The starting design was an 86-residue helical minibinder set against a phage tail assembly chaperone from Ralstonia solanacearum. Its first helix lay across a mostly helical face of the target, with the second helix contributing along one edge.

Target sequence: MSFKIALSETYRAPVEVTLPNEAGEAETSEFTAVFRRCTTTQLTELAEKSPRLVMAEVLAGWDGLVNGDGTAVPVTVDTRAALLEIPQALQALNQSFWTSVSTARAKN

Starting binder: DEELFEKIEQLIIQFLAFRQFVISAQDMGVEFSKEFLRQIEELSKEMKELRKEYLELKENPDPEELKKLREKMEKLVEKFKKLLSQ

Predicted starting complex, target first:
């Protein structure tokens, strides 16, 4: 495995999720996603997949995601799967990822 | 030649992000006309073709083919702009 340096290359992007709270009011939460860097070839393949499959491939972790009691949500196989089952979270993660790749390319 | 290739790369990535926006919206229940979706699929095929041609010319430049590549890119930029205005 000669690609550990390339595979360890990740970057951080902000995520904003709005969900109804217990009272039915919209509540906005912010956290940071950690995404894998992708080549254009990889992006081309990902672009045809569902948002869930895209996140399964590129979401490496997060910071600042908390439970209702304020405790941090650790990055595990189970918590990752649970996060991607929340439609608004999945949408927000996918939007953050594709925004990050398109704005980063505009930079010279 | 490097400016052209960078513009093509930027175009392709912007289109990929747009396509993912449409797919995500569909997953959330947004409906798009069949014609709009057909145009997206047509443009997707053309973007893949553009990328293949660009990569080949990057390794074996040919002035006549580079001129054709620029014209093709400019045509796809206009198609993409029209799609975005809908």
């Amino acid at each position: 495995m000669s690609f550990k340096i390339a595979l360890s290359e990740t970057y951080r992007a902000p995520v904003e999720v709005t969900l109804p709270n217990e009272a039915g009011e919209a509540e906005t939460s912010e956290f940071t996603a950690v995404f894998r860097r992708c080549t254009t070839t990889q992006l081309t393949e990902l672009a045809e997949k569902s948002p869930r499959l895209v996140m399964a491939e590129v979401l490496a972790g997060w910071d600042g995601l908390v439970n209702g009691d304020g405790t941090a949500v650790p990055v595990t196989v189970d918590t990752r799967a649970a996060l991607l089952e929340i439609p608004q979270a999945l949408q927000a993660l996918n939007q953050s990822f594709w925004t990050s790749v398109s704005t980063a390319r505009a930079k010279n | 030649d490097e400016e052209l290739f960078e513009k093509i790369e930027q175009l392709i990535i912007q289109f990929l992000a747009f396509r993912q926006f449409v797919i995500s919206a569909q997953d959330m229940g947004v409906e798009f006309s069949k014609e709009f979706l057909r145009q997206i699929e047509e443009l997707s095929k053309e973007m893949k073709e553009l990328r293949k041609e660009y990569l080949e010319l990057k390794e074996n430049p040919d002035p006549e083919e580079l001129k054709k590549l620029r014209e093709k890119m400019e045509k796809l930029v206009e198609k993409f702009k029209k799609l975005l205005s809908q």

On binder helix 1, I13 rested against target L43, V101, S102 and R105, L16 against target L43, T44 and A47, and A17 against target W98. Binder Q20 also met that tryptophan and hydrogen-bonded to target N94 and the backbone of L46, A47 and K49. Farther along, binder I23 and M28 covered target P51 and Q91, respectively. From helix 2, K48 paired with target E48, and R51 hydrogen-bonded to target T41. All structures and effects described here were computed, and none was measured experimentally.

## Variant 1: I13N and L16Y

With I13N and L16Y together, the binder ranked far lower than the starting design. Both helix 1 residues had leaned on target L43, and the variant could not be placed reliably. A polar amide in a greasy site or a bulky ring in place of leucine could each have been responsible.

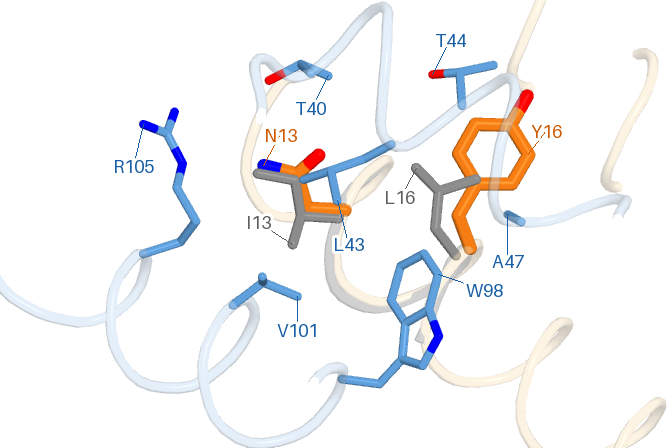
I13N and L16Y laid onto the earlier pose, with old side chains gray, new ones orange and target residues, including L43, A47 and V101, blue. Only one of the repeated predictions is pictured each time, with dashes for its possible hydrogen bonds; the discussion ignores those that don't recur across predictions.

## Variant 2: L16T and Q20N

The pair L16T and Q20N was predicted to be strongly deleterious. No dependable binding mode emerged. Both side chains became shorter, so threonine may have covered less of target L43, T44 and A47, while asparagine may have fallen short of the backbone that glutamine had reached.

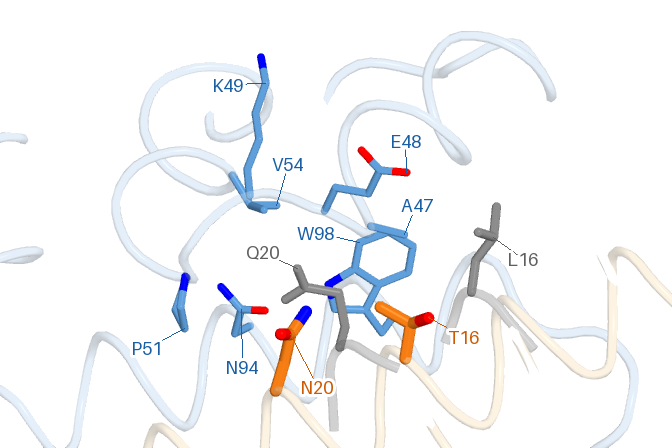
Q20N and L16T, with target A47, K49, N94 and W98.

## Variant 3: V30K

Predicted affinity rose with V30K, which became the running best. Neither valine nor lysine at this binder loop position made a persistent contact with the target, so the contacts did not explain the gain.

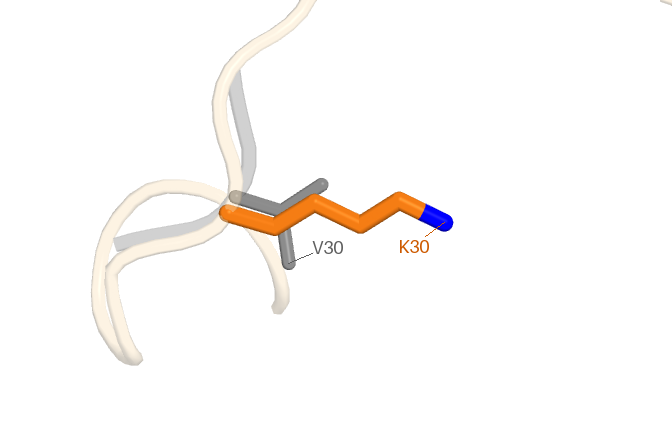
V30K, with no target residue near enough to be drawn.

## Variant 4: Q20R

Adding Q20R to the V30K design lowered predicted affinity sharply. Glutamine had bonded to the backbone of target A47 and K49 while lying against A47 and W98; with arginine, the binder's placement was uncertain. The longer, charged side chain probably fitted poorly where a neutral amide had sat.

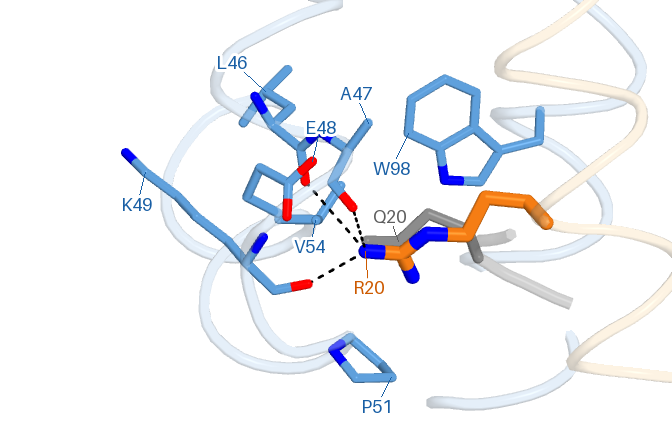
Q20R among target A47, K49, P51 and W98.

## Variant 5: A17G

The A17G variant ranked lower than the running best. The alanine methyl had rested on target W98, which glycine only grazed, and binder Q20 lost its packing against target A47. Besides uncovering part of the indole ring, glycine may have made helix 1 less stable.

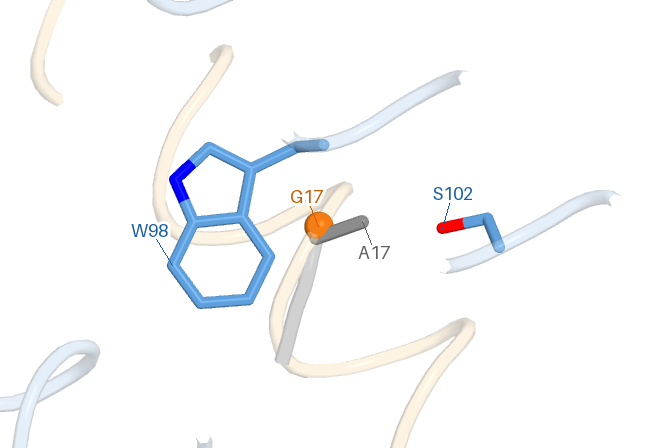
A17G beside target W98 and S102.

## Variant 6: S44H

S44H, on binder helix 2, was predicted to be beneficial and joined V30K in the running best. Serine had made no lasting contact, whereas histidine reached far enough to hydrogen-bond to target E48, a plausible source of the gain. Elsewhere, binder M28 picked up target Q88 and binder R51 picked up target T44, although binder L16 and Q20 lost their packing against target L43 and A47, respectively.

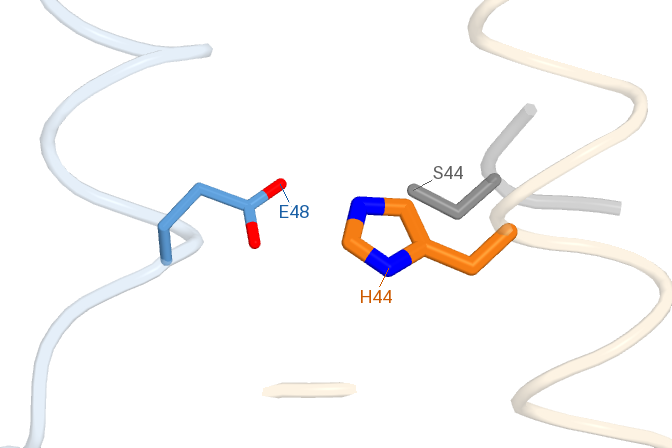
S44H next to target E48.

## Variant 7: I13V

The I13V variant was predicted to bind far worse. Valine still met target L43 and V101 but exchanged S102 for R105, and binder Q20 lost its hydrogen bond to the target K49 backbone. So large a cost for one methylene suggested that this site needed to be well filled for the helix to sit properly.

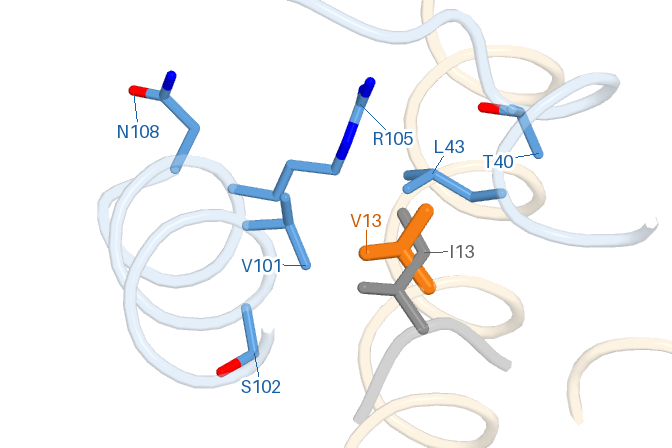
I13V among target L43, V101, S102 and R105.

## Variant 8: I13T and K48Q

Combining I13T with K48Q brought a large fall in predicted affinity. Threonine touched target V101 and R105 but gave up L43 and S102, and glutamine kept only a faint contact with target E48 in place of the salt bridge. The bond from binder Q20 to target K49 and the contact of binder I23 with target P51 also went. The loss of hydrophobic bulk could not be separated from the loss of charge.

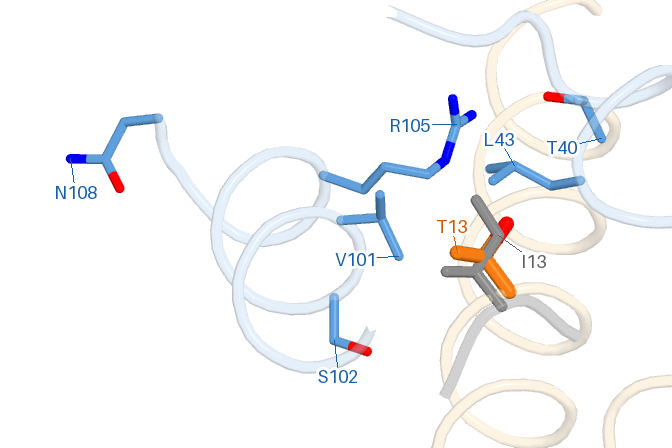
I13T with target L43, V101, S102 and R105.

## Variant 9: R51K

R51K ranked far below the running best. Arginine had hydrogen-bonded to target T41 and lain against T44; lysine reversed those roles. Binder E9 gained a salt bridge to target R105, but binder Q20, I23 and M28 lost their contacts with target K49, P51 and P87, respectively. Positive charge alone was apparently insufficient, and the reach and shape of the guanidinium group may have helped to seat the whole binder.

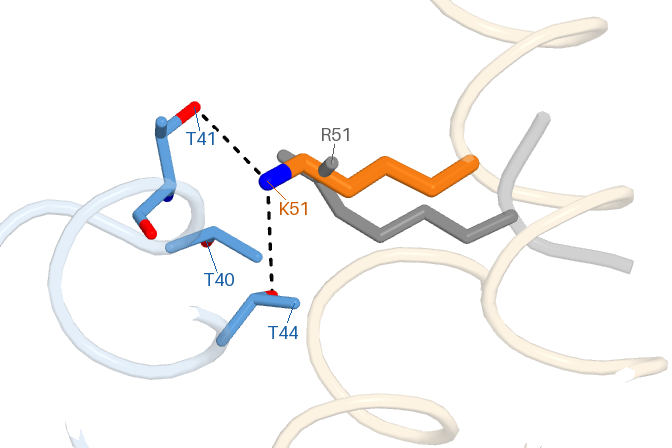
R51K facing target T40, T41 and T44.

## Variant 10: Q20R

Q20R, now in the design carrying S44H, was predicted to be strongly deleterious. Arginine kept the backbone bonds to target A47 and K49 and the contact with W98. Despite some new contacts elsewhere, however, binder I23 came off target P51, and binder M28 left target P87 and Q88. Accommodating the longer side chain seemed to displace the far end of helix 1.

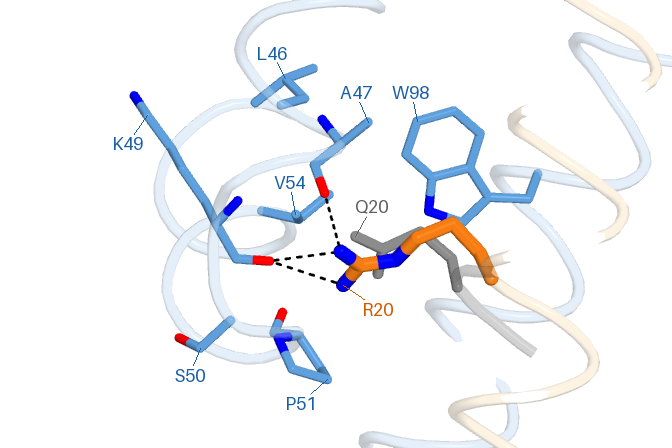
Q20R alongside target A47, K49, P51 and W98.

## Variant 11: A17V

Predicted affinity fell steeply with A17V. Valine reached target V101 and S102 as well as W98, but binder I13 lost those same V101 and S102 contacts, and binder Q20 lost its bond to target K49. The branched side chain probably crowded its neighbour, and new contacts from binder F21 and S24 did not compensate.

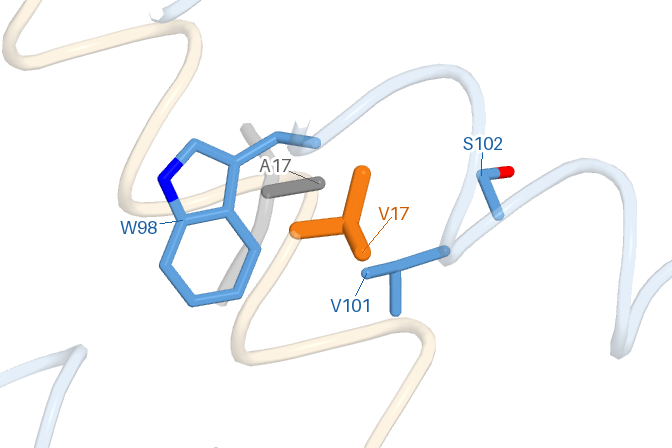
A17V against target W98, V101 and S102.

## Variant 12: Q10D and I13L

Q10D and I13L together ranked higher, and both were carried forward in the running best. Leucine kept target L43 and met R105 in place of V101 and S102, while binder E9 also settled against R105. Aspartate only brushed target S102 and A106, where glutamine had had no stable partner. Leucine's shape may have suited the site, or the added negative charge may have complemented target R105, but neither replacement was tested alone.

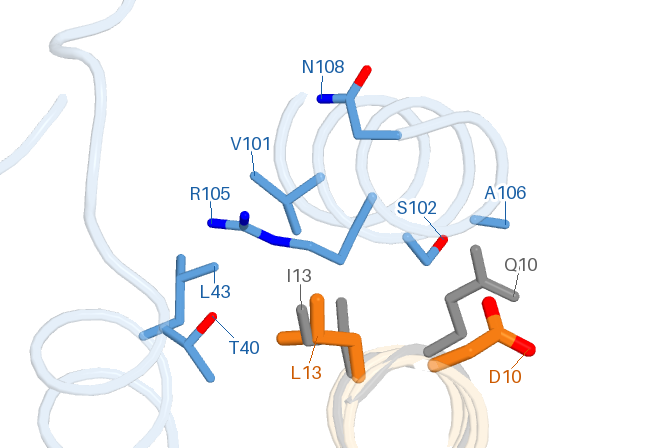
I13L and Q10D, with target L43, S102, R105 and A106.

## Variant 13: S24D

With S24D, the design was predicted to bind much worse than the new running best. This helix 1 serine had hydrogen-bonded to target N94, and the aspartate variant gave no trustworthy model of the complex. A carboxylate is larger than a hydroxyl, costlier to desolvate and unable to donate a hydrogen bond, any of which might have mattered.

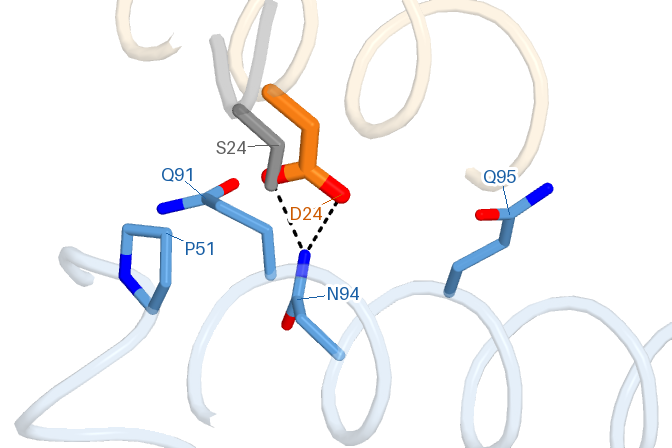
S24D near target P51, Q91, N94 and Q95.

## Variant 14: Q20R

On the background that included Q10D and I13L, Q20R ranked far lower. Arginine retained the backbone bonds and the contact with target W98, but lacked glutamine's bond to target N94. Binder S24 switched from target N94 to Q91, and binder I23 again lost target P51. The pattern was consistent with arginine satisfying its nearest partners at its neighbours' expense.

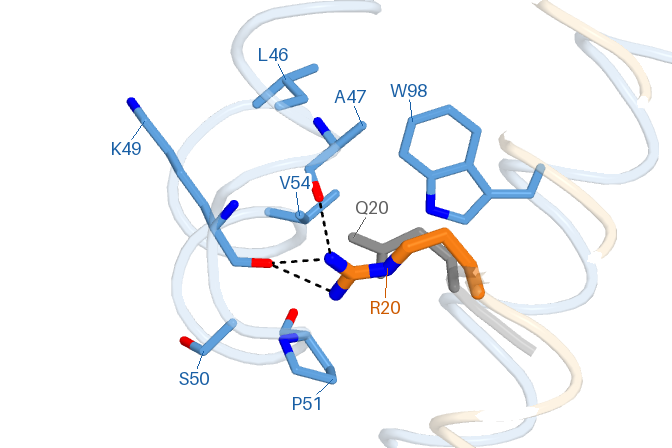
Q20R with target L46, A47, K49, P51 and W98.

## Variant 15: M28N and R51H

The double replacement M28N and R51H lowered predicted affinity. Methionine had spread over target P87, Q88 and Q91, whereas asparagine scarcely reached Q91. Histidine lay against target T40 and T41 without arginine's hydrogen bond, and binder E9, L16 and Q20 also lost contacts. Either shortened side chain could have contributed.

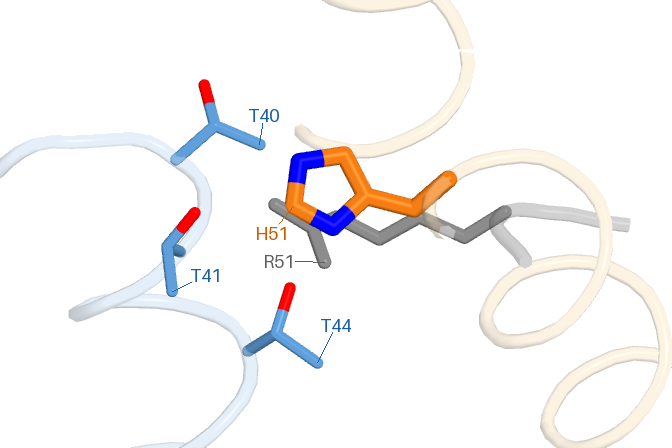
R51H beside target T40, T41 and T44.

## Variant 16: A17G

A17G, made this time next to binder L13, was predicted to be deleterious. As before, removing the methyl left almost no contact with target W98. A new salt bridge between binder D10 and target R105 evidently did not make up the difference.

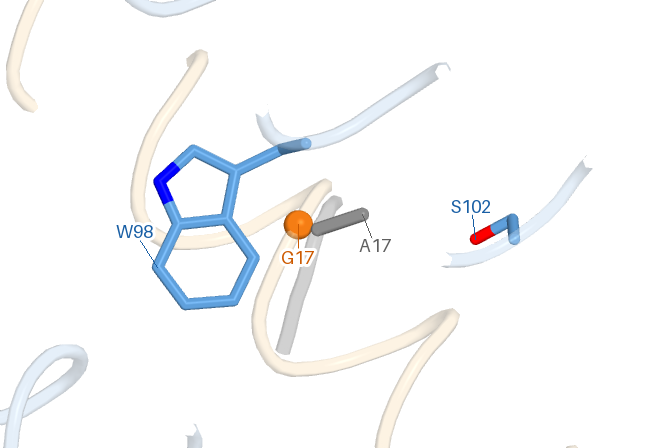
A17G with target W98 and S102.

## Variant 17: L13F

The L13F variant was predicted to bind worse. Phenylalanine added target T40, T44 and V101 to leucine's contacts, but binder E9 lost its packing against target T40, and the hydrogen bond from binder R51 moved from target T41 to T40. The ring appeared too large for the site, touching more surface while disturbing the residues around it.

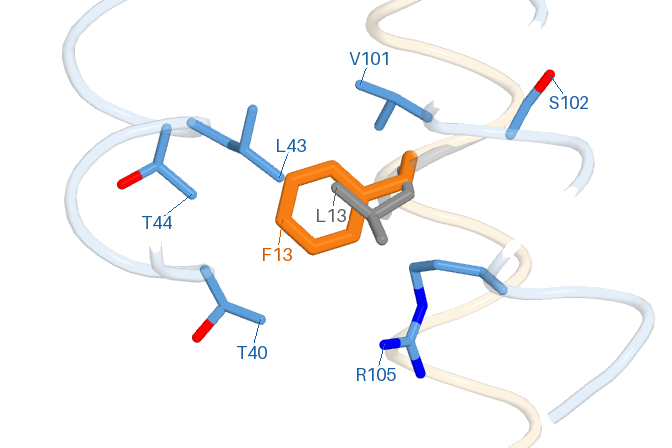
L13F among target T40, L43, T44, V101 and R105.

## Variant 18: L13A

L13A caused a large drop in predicted affinity. Leucine had spanned target L43 and R105, and without it the binder had no well-defined position. Alanine presumably left the site underfilled, in keeping with the earlier valine result.

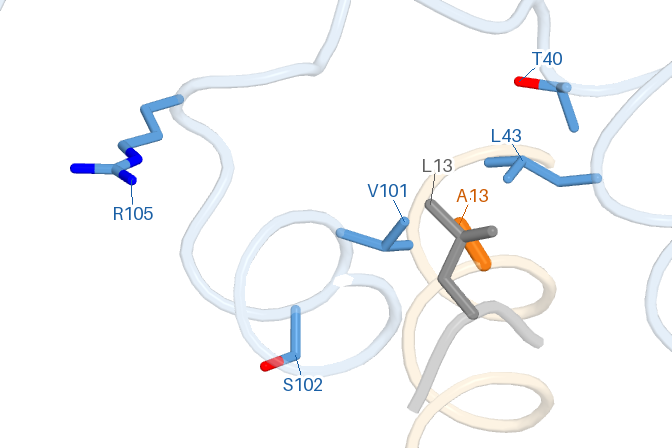
L13A with target L43, V101 and R105.

## Variant 19: R51H

On its own, R51H ranked lower than the running best. Histidine again rested against target T40 and T41, giving up the hydrogen bond to T41 and the contact with T44. Binder Q20 and S24 also lost their bonds to target K49 and N94, respectively. R51H was therefore enough to lower the ranking without M28N, whose own effect remained unknown.

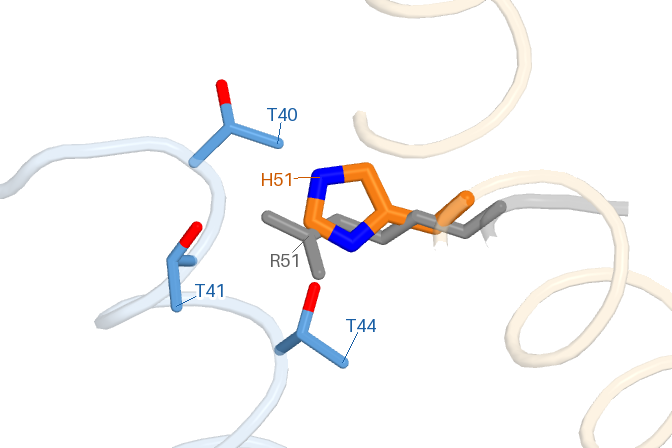
R51H facing target T40, T41 and T44.

## The final design

The best design overall was variant 12, carrying Q10D, I13L, V30K and S44H. It ranked far higher than the starting design, and its interface was predicted with confidence.

Final binder: DEELFEKIEDLILQFLAFRQFVISAQDMGKEFSKEFLRQIEELHKEMKELRKEYLELKENPDPEELKKLREKMEKLVEKFKKLLSQ

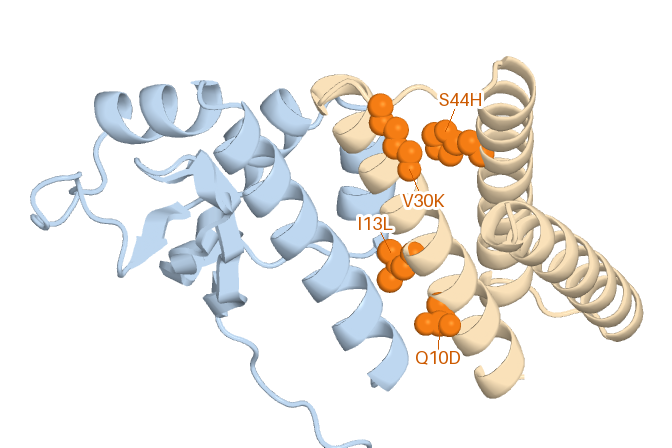
The final complex, with the target pale blue, the binder pale orange and the side chains that differ from the start as orange spheres.

## What this target wants from a binder

The predictions favored a closely fitted face on binder helix 1. Position 13 did best with leucine or isoleucine against target L43; smaller side chains were very costly, and phenylalanine less so. Position 17 suited alanine against target W98, with glycine apparently too small and valine too bulky. Position 20 favored glutamine, bonding to the backbone of target A47 and K49, and arginine ranked far lower on every background tried. At position 24, serine near target N94 was much preferred to aspartate. Binder L16, F21, I23 and M28 supplied further hydrophobic cover and E9 bonded to target T40, though none of these was varied alone.

On binder helix 2, the predictions favored arginine at 51 over lysine or histidine for target T41 and T44, and histidine at 44, which joined binder K48 in engaging target E48. They argued against trimming the central side chains, introducing charge at 20 or 24, and adding bulk that gained local contacts while costing neighbouring residues theirs.